The target was a HigA2-like helix-turn-helix domain-containing protein from Cyanophyceae.

Target sequence: MTMTQGGDNVFEDLGFGAEEAADLKARADLMIKLRRYILNQGLTTEQAAALLGETQRQINNLMNGEIDLFSVEKLINMLVKTRM

Starting nanobody, numbered sequentially along the chain: QVQLVESGGGLVQPGGSLRLSCAASGSTFSDYFRGWYRQAPGKQRELVAHILDDGFIMYADSVKGRFTISRDNAKNTVYLQMNSLKPEDTAVYYCNELRWTIKTSGKRTLEIYESWGQGTQVTVSS

Binding was never measured; every structure and outcome here was computed.

Applied to the starting binder, Leu52Ile was predicted to be about neutral for binding. Both isomers packed against target Lys33 from CDR2, so moving the branch point seemed to matter little. The starting design remained the current lead.

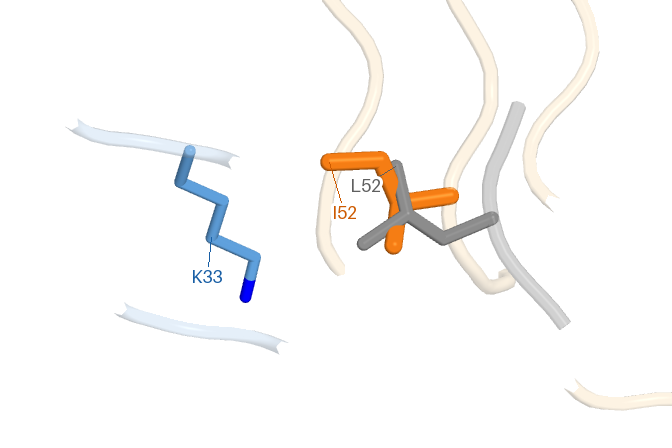
Leu52Ile beside target Lys33, with the old side chain gray, the new one orange and target residues blue. In every panel, a dashed line is a polar contact in that particular model; the discussion ignores those that don't recur across predictions.

Asn96Arg/Ile102Val gave a far worse predicted binder, with no reliable docked structure. In the current lead's CDR3, Asn96 hydrogen-bonded to target Arg36, and Ile102 rested on target Phe11 and Ile67. Placing one arginine near another could have caused repulsion, although this mutant alone could not separate the two changes.

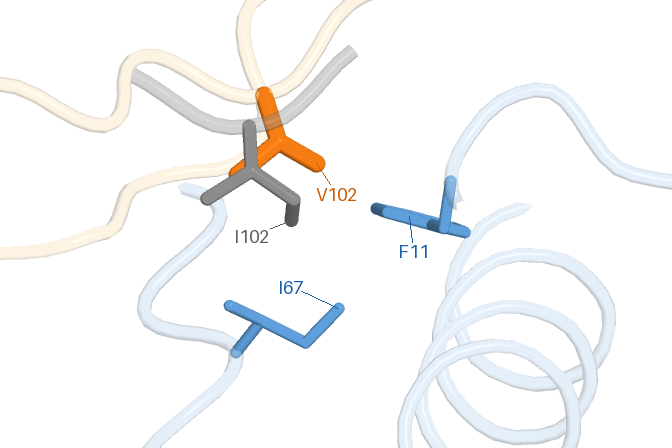
Ile102Val with target Phe11 and Ile67.

For Ile102Val alone, predicted binding was essentially unchanged, and the change was not kept. The shorter valine still touched target Phe11 but no longer reached Ile67. That tolerance pointed to Asn96Arg as the likely problem in the double mutant.

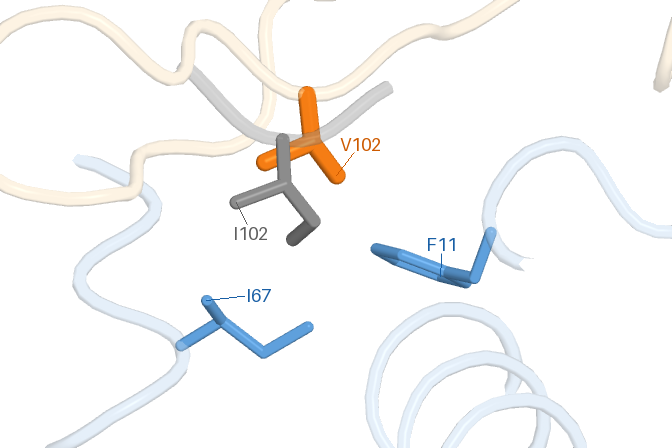
Ile102Val beside target Phe11 and Ile67.

In the His50Leu/Phe56Leu mutant, modelled recognition of the target was far poorer than in the current lead, and no placement was convincing. In CDR2, His50 had hydrogen-bonded to and packed against target Arg36, while Phe56 lay on target Lys33. Leucine offered neither a hydrogen-bonding side chain nor a flat ring, and either loss could have mattered.

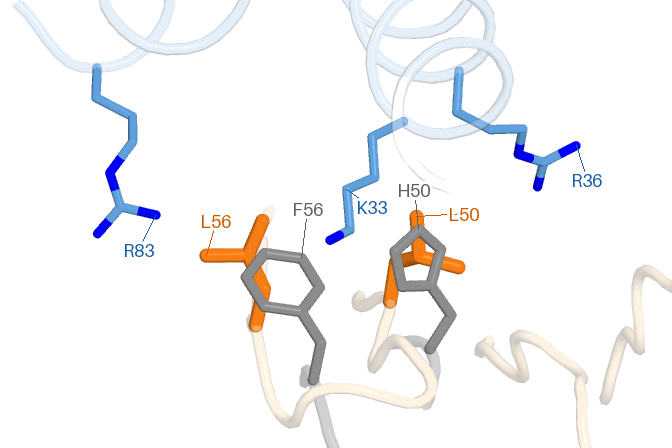
His50Leu/Phe56Leu with target Lys33, Arg36 and Arg83.

Ile112Asp was predicted to benefit binding, and this mutant became the current lead. In CDR3, isoleucine had packed against Ile32 and Arg35 on a target helix. Aspartate kept the Ile32 contact and formed salt bridges with both Arg35 and Arg36, so the gain probably came from matching their positive charge. The backbone of binder Leu110 also gained a hydrogen bond to target Arg35, while framework Tyr37 lost contact with target Arg36.

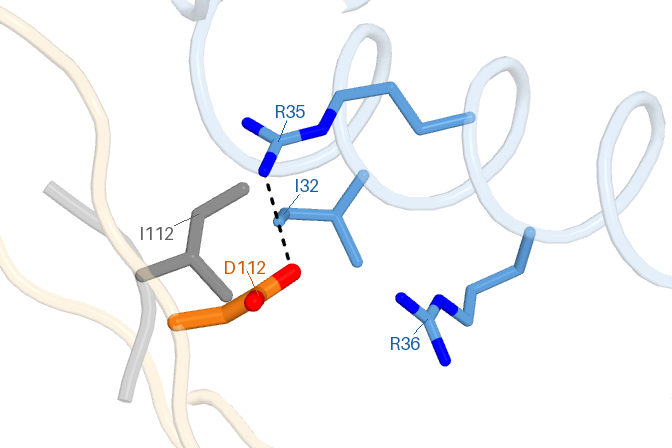
Ile112Asp with target Ile32, Arg35 and Arg36.

Phe56Ile made a far worse binder in the model, which could not place it with confidence. In the current lead, the phenylalanine lay against target Lys33, Leu79 and Arg83. Isoleucine was also hydrophobic, so the result suggested that this surface needed the reach and flat face of a ring.

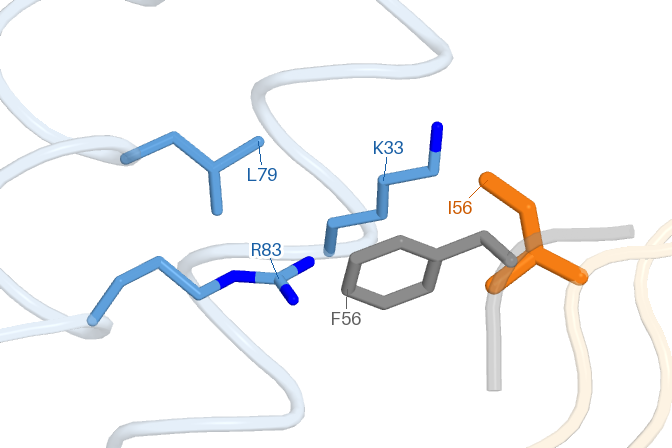
Phe56Ile with target Lys33, Leu79 and Arg83.

With Phe56Tyr/Glu114Asp, predicted binding increased, and both changes entered the current lead. Tyrosine preserved the ring and its packing on target Lys33 and Leu79, though not on Arg83. In CDR3, Asp114 retained the glutamate's salt bridge to target Arg36 on a shorter side chain. These contacts did not explain the gain or show which change supplied it.

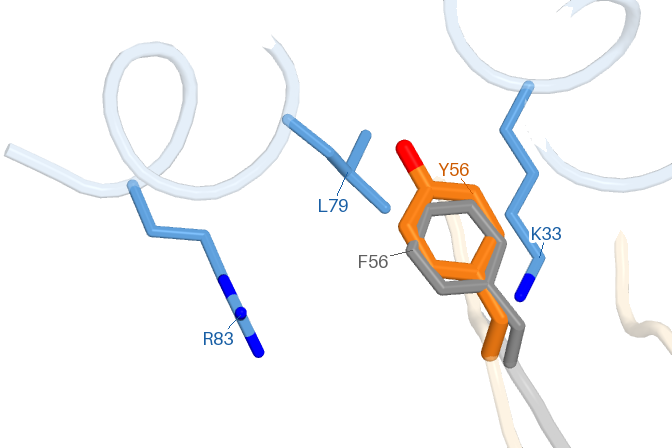
Phe56Tyr with target Lys33, Leu79 and Arg83.

In the Asp112Tyr mutant, predicted recognition was poorer than in the current lead. Tyrosine packed against target Ile32, Arg35 and Gly65 but gave up the salt bridges to Arg35 and Arg36, and binder Leu110 lost its backbone hydrogen bond to target Arg35. As with the original isoleucine, packing appeared a poor substitute for negative charge here.

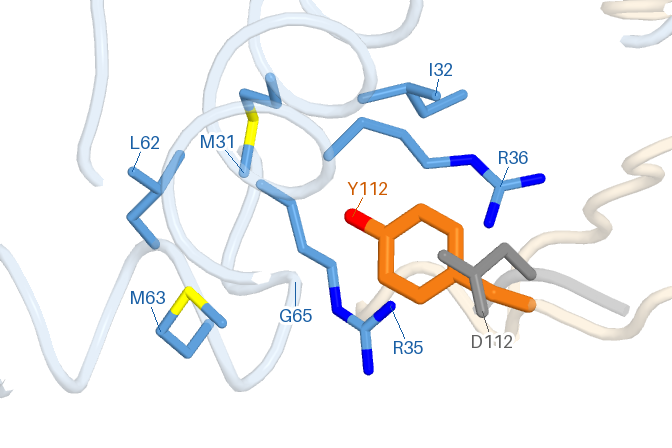
Asp112Tyr with target residues including Ile32, Arg35, Arg36 and Gly65.

Leu98Gln/Thr109Glu was predicted to be highly detrimental, leaving no dependable model of the complex. In CDR3, Leu98 had packed against target Arg36 and Thr109 against target Gly65. The mutant made one contact polar and put a negative charge near the target's acidic Glu66 and Asp68; either might have been responsible.

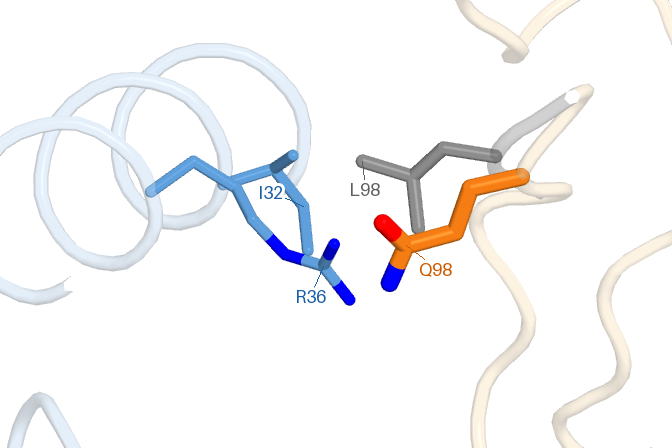
Leu98Gln, laid onto the earlier design's pose, with target Ile32 and Arg36.

Arg99Ala/Thr101Ile produced a much worse predicted binder that sat differently on the target. These CDR3 residues had faced the target's N-terminal segment, Arg99 grazing Gln5 and Thr101 packing on Met3. Neither replacement held a stable contact. The loss was large for such modest contacts, so an altered loop shape may have contributed.

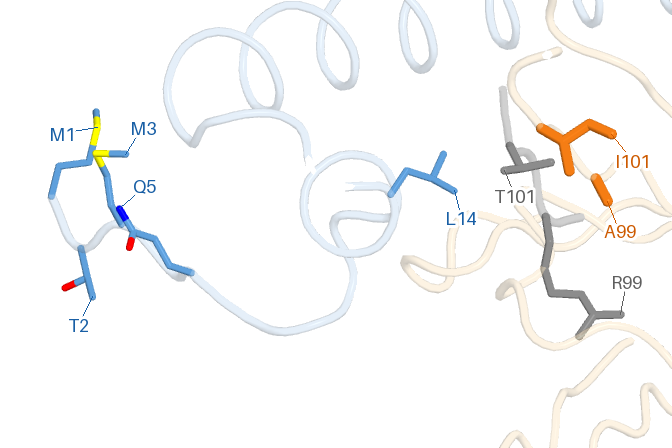
Arg99Ala/Thr101Ile with target residues including Thr2, Met3 and Gln5.

For Phe33Ile, computed binding fell sharply and the binder shifted position. The CDR1 phenylalanine had packed against target Ile32 and Lys33, whereas isoleucine only brushed Ile32. The ring probably helped seat the nanobody on this helix.

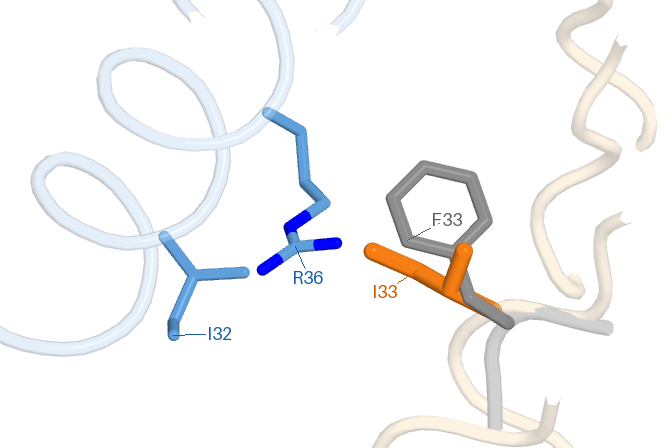
Phe33Ile, with the old binder laid onto the new pose, beside target Ile32 and Arg36.

With Thr101Pro/Lys103Pro, predicted recognition was far below that of the current lead, and no credible complex emerged. Binder Thr101 had packed on target Met3, and binder Lys103 had lightly touched target Met1. Proline restricts the backbone and removes its hydrogen-bond donor, so either change could have kept CDR3 from lying alongside the target's N-terminal strand.

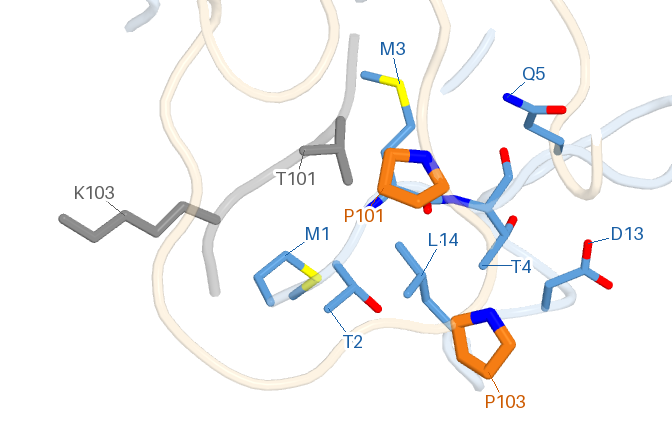
Thr101Pro/Lys103Pro, laid onto the earlier design's pose, with target Met1 to Gln5, Asp13 and Leu14.

Asp31Asn was predicted to be roughly neutral and was not carried forward. The CDR1 aspartate had made no lasting contact, while asparagine packed on target Val10 and hydrogen-bonded to target Lys25. Binder Asp53 also gained a salt bridge to that lysine, but came close to the like-charged target Asp29. The added contacts brought no clear advantage.

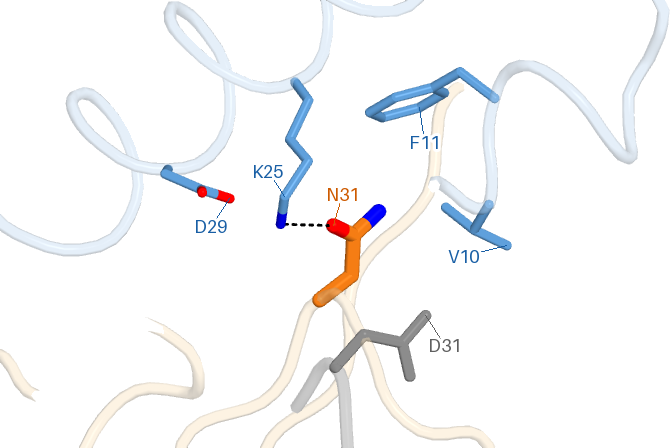
Asp31Asn, with the old binder laid onto the new pose, beside target Val10, Phe11, Lys25 and Asp29.

Met58Leu/Trp100Ile yielded a far worse modelled binder whose position was uncertain. Met58 in CDR2 had packed against target Arg36 and Tyr37. Trp100 in CDR3 had covered target Ala28 and Ile32 and hydrogen-bonded to Asp29. Isoleucine could supply neither the indole's breadth nor its donor, a plausible cause, though the methionine change was not tested separately.

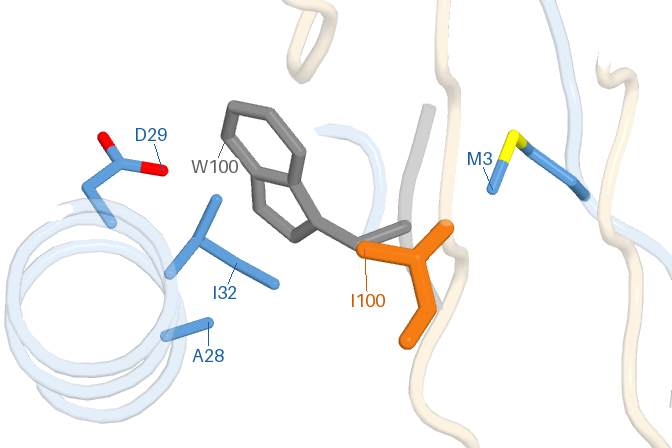
Trp100Ile, laid onto the earlier design's pose, with target Met3, Ala28, Asp29 and Ile32.

Asp114Leu decreased predicted binding. The aspartate's salt bridge to target Arg36 gave way to a glancing contact from leucine. The charge pairing evidently contributed something that a hydrophobic side chain of similar size could not.

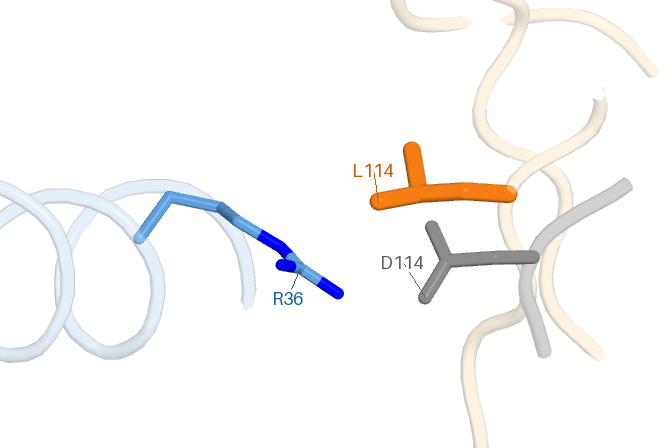
Asp114Leu beside target Arg36.

In the Leu52Tyr mutant, predicted recognition improved, making it the current lead. Leucine had by then made only marginal contact with target Lys33, whereas tyrosine packed against it, probably because a ring suits the lysine's long aliphatic stem. In CDR1, Asp31, Tyr32 and Phe33 also gained contacts with target Gln5, Gly6 and Asp29, respectively, while CDR3 lost packing on target Phe11 and Gly65. The benefit may therefore not have been purely local.

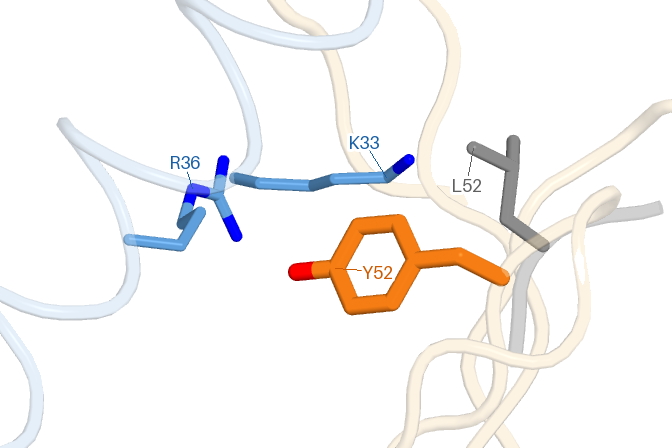
Leu52Tyr with target Lys33 and Arg36.

Applied to the current lead, Asp53Glu/Arg99Gln was predicted to weaken binding. In CDR2, glutamate kept both the salt bridge to target Lys25 and the unfavorable proximity to target Asp29. Gln99 lost the arginine's hydrogen bond to the target Gln5 backbone, and CDR1 lost contacts with target Gln5 and Gly6. A looser hold on that segment was the likelier explanation, but neither change was isolated.

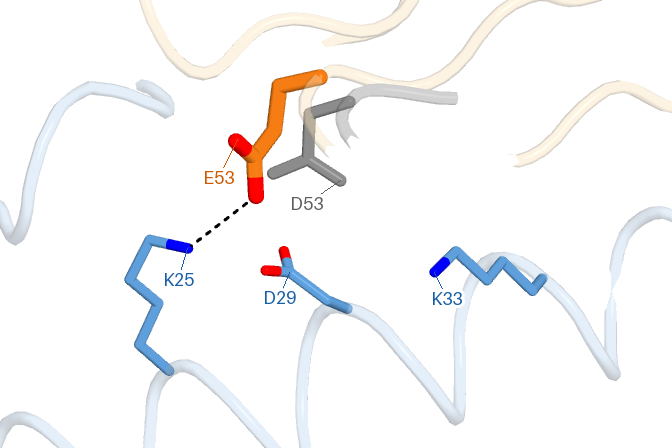
Asp53Glu with target Lys25, Asp29 and Lys33.

Leu110Lys gave a far worse predicted binder, with no trustworthy binding mode. The CDR3 leucine had nestled among target Ala28, Met31, Ile32 and Gly65, while its backbone hydrogen-bonded to target Arg35 and Gly65. Lysine would have brought a charge into this largely nonpolar site, close to an arginine, which probably explained the loss.

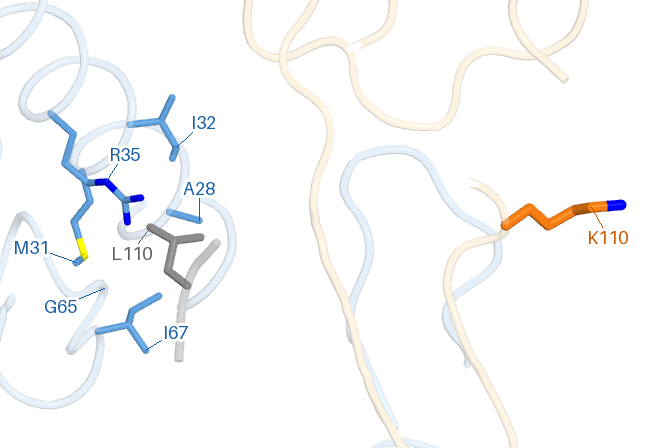
Leu110Lys, laid onto the earlier design's pose, with target Ala28, Met31, Ile32, Arg35, Gly65 and Ile67.

For Asp114Glu, the predicted change in binding was a decrease. Both acids formed a salt bridge with target Arg36, but with glutamate, binder Tyr32 lost its packing on target Gln5 and Gly6, and binder Trp100 traded target Met3 for Phe11. Length therefore seemed to matter as well as charge, suggesting that Glu114Asp had contributed to the earlier paired gain.

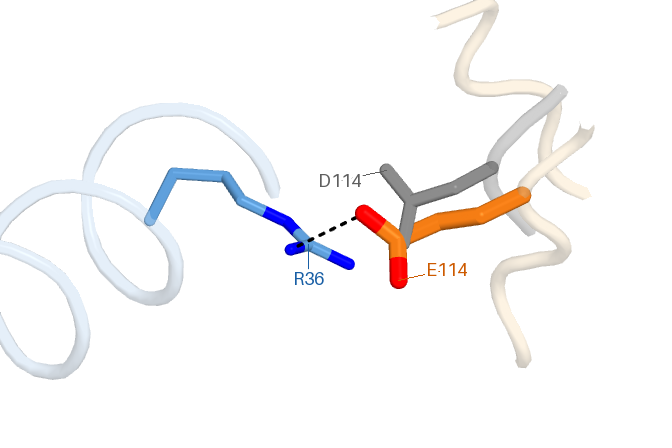
Asp114Glu beside target Arg36.

The best design carried Leu52Tyr/Phe56Tyr/Ile112Asp/Glu114Asp. It was predicted to bind far better than the starting nanobody, with a confidently modelled interface.

Final sequence: QVQLVESGGGLVQPGGSLRLSCAASGSTFSDYFRGWYRQAPGKQRELVAHIYDDGYIMYADSVKGRFTISRDNAKNTVYLQMNSLKPEDTAVYYCNELRWTIKTSGKRTLEDYDSWGQGTQVTVSS

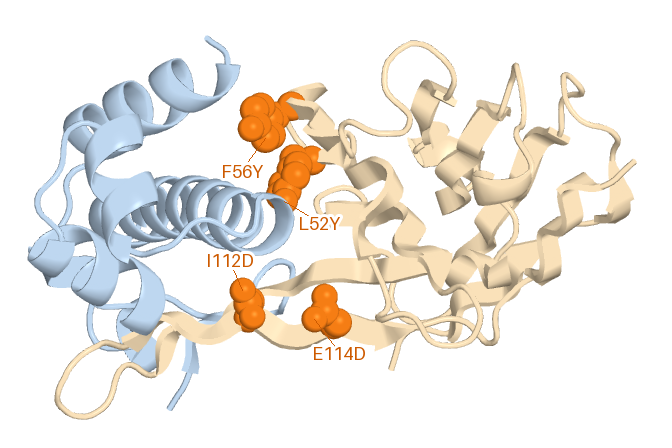
The final complex, with the target pale blue, the binder pale orange and side chains that differ from the start as orange spheres.

Overall, the predictions favored a binder that covered the target helix from Lys25 to Arg36 with both acidic and nonpolar side chains. Target Arg35 and Arg36 were best met by aspartates at binder positions 112 and 114. Around target Ile32 and Lys33, the models preferred aromatic rings at binder positions 33, 52 and 56. Binder Leu110 suited the nonpolar site by target Ala28 and Met31. Binder Trp100 and Leu98 also looked worth preserving, as did the pairing of CDR3 with the target's N-terminal segment and the nearby Arg99, although that evidence came from paired changes. Binder positions 31 and 102 tolerated conservative changes.

The predictions argued against replacing the rings at binder positions 33 and 56 with isoleucine, putting lysine at 110, removing the charge at 112 or 114, or lengthening the acid at 114. With less certainty, they also disfavored a positive charge facing target Arg36 and prolines in the stretch of CDR3 beside the target's N-terminal strand.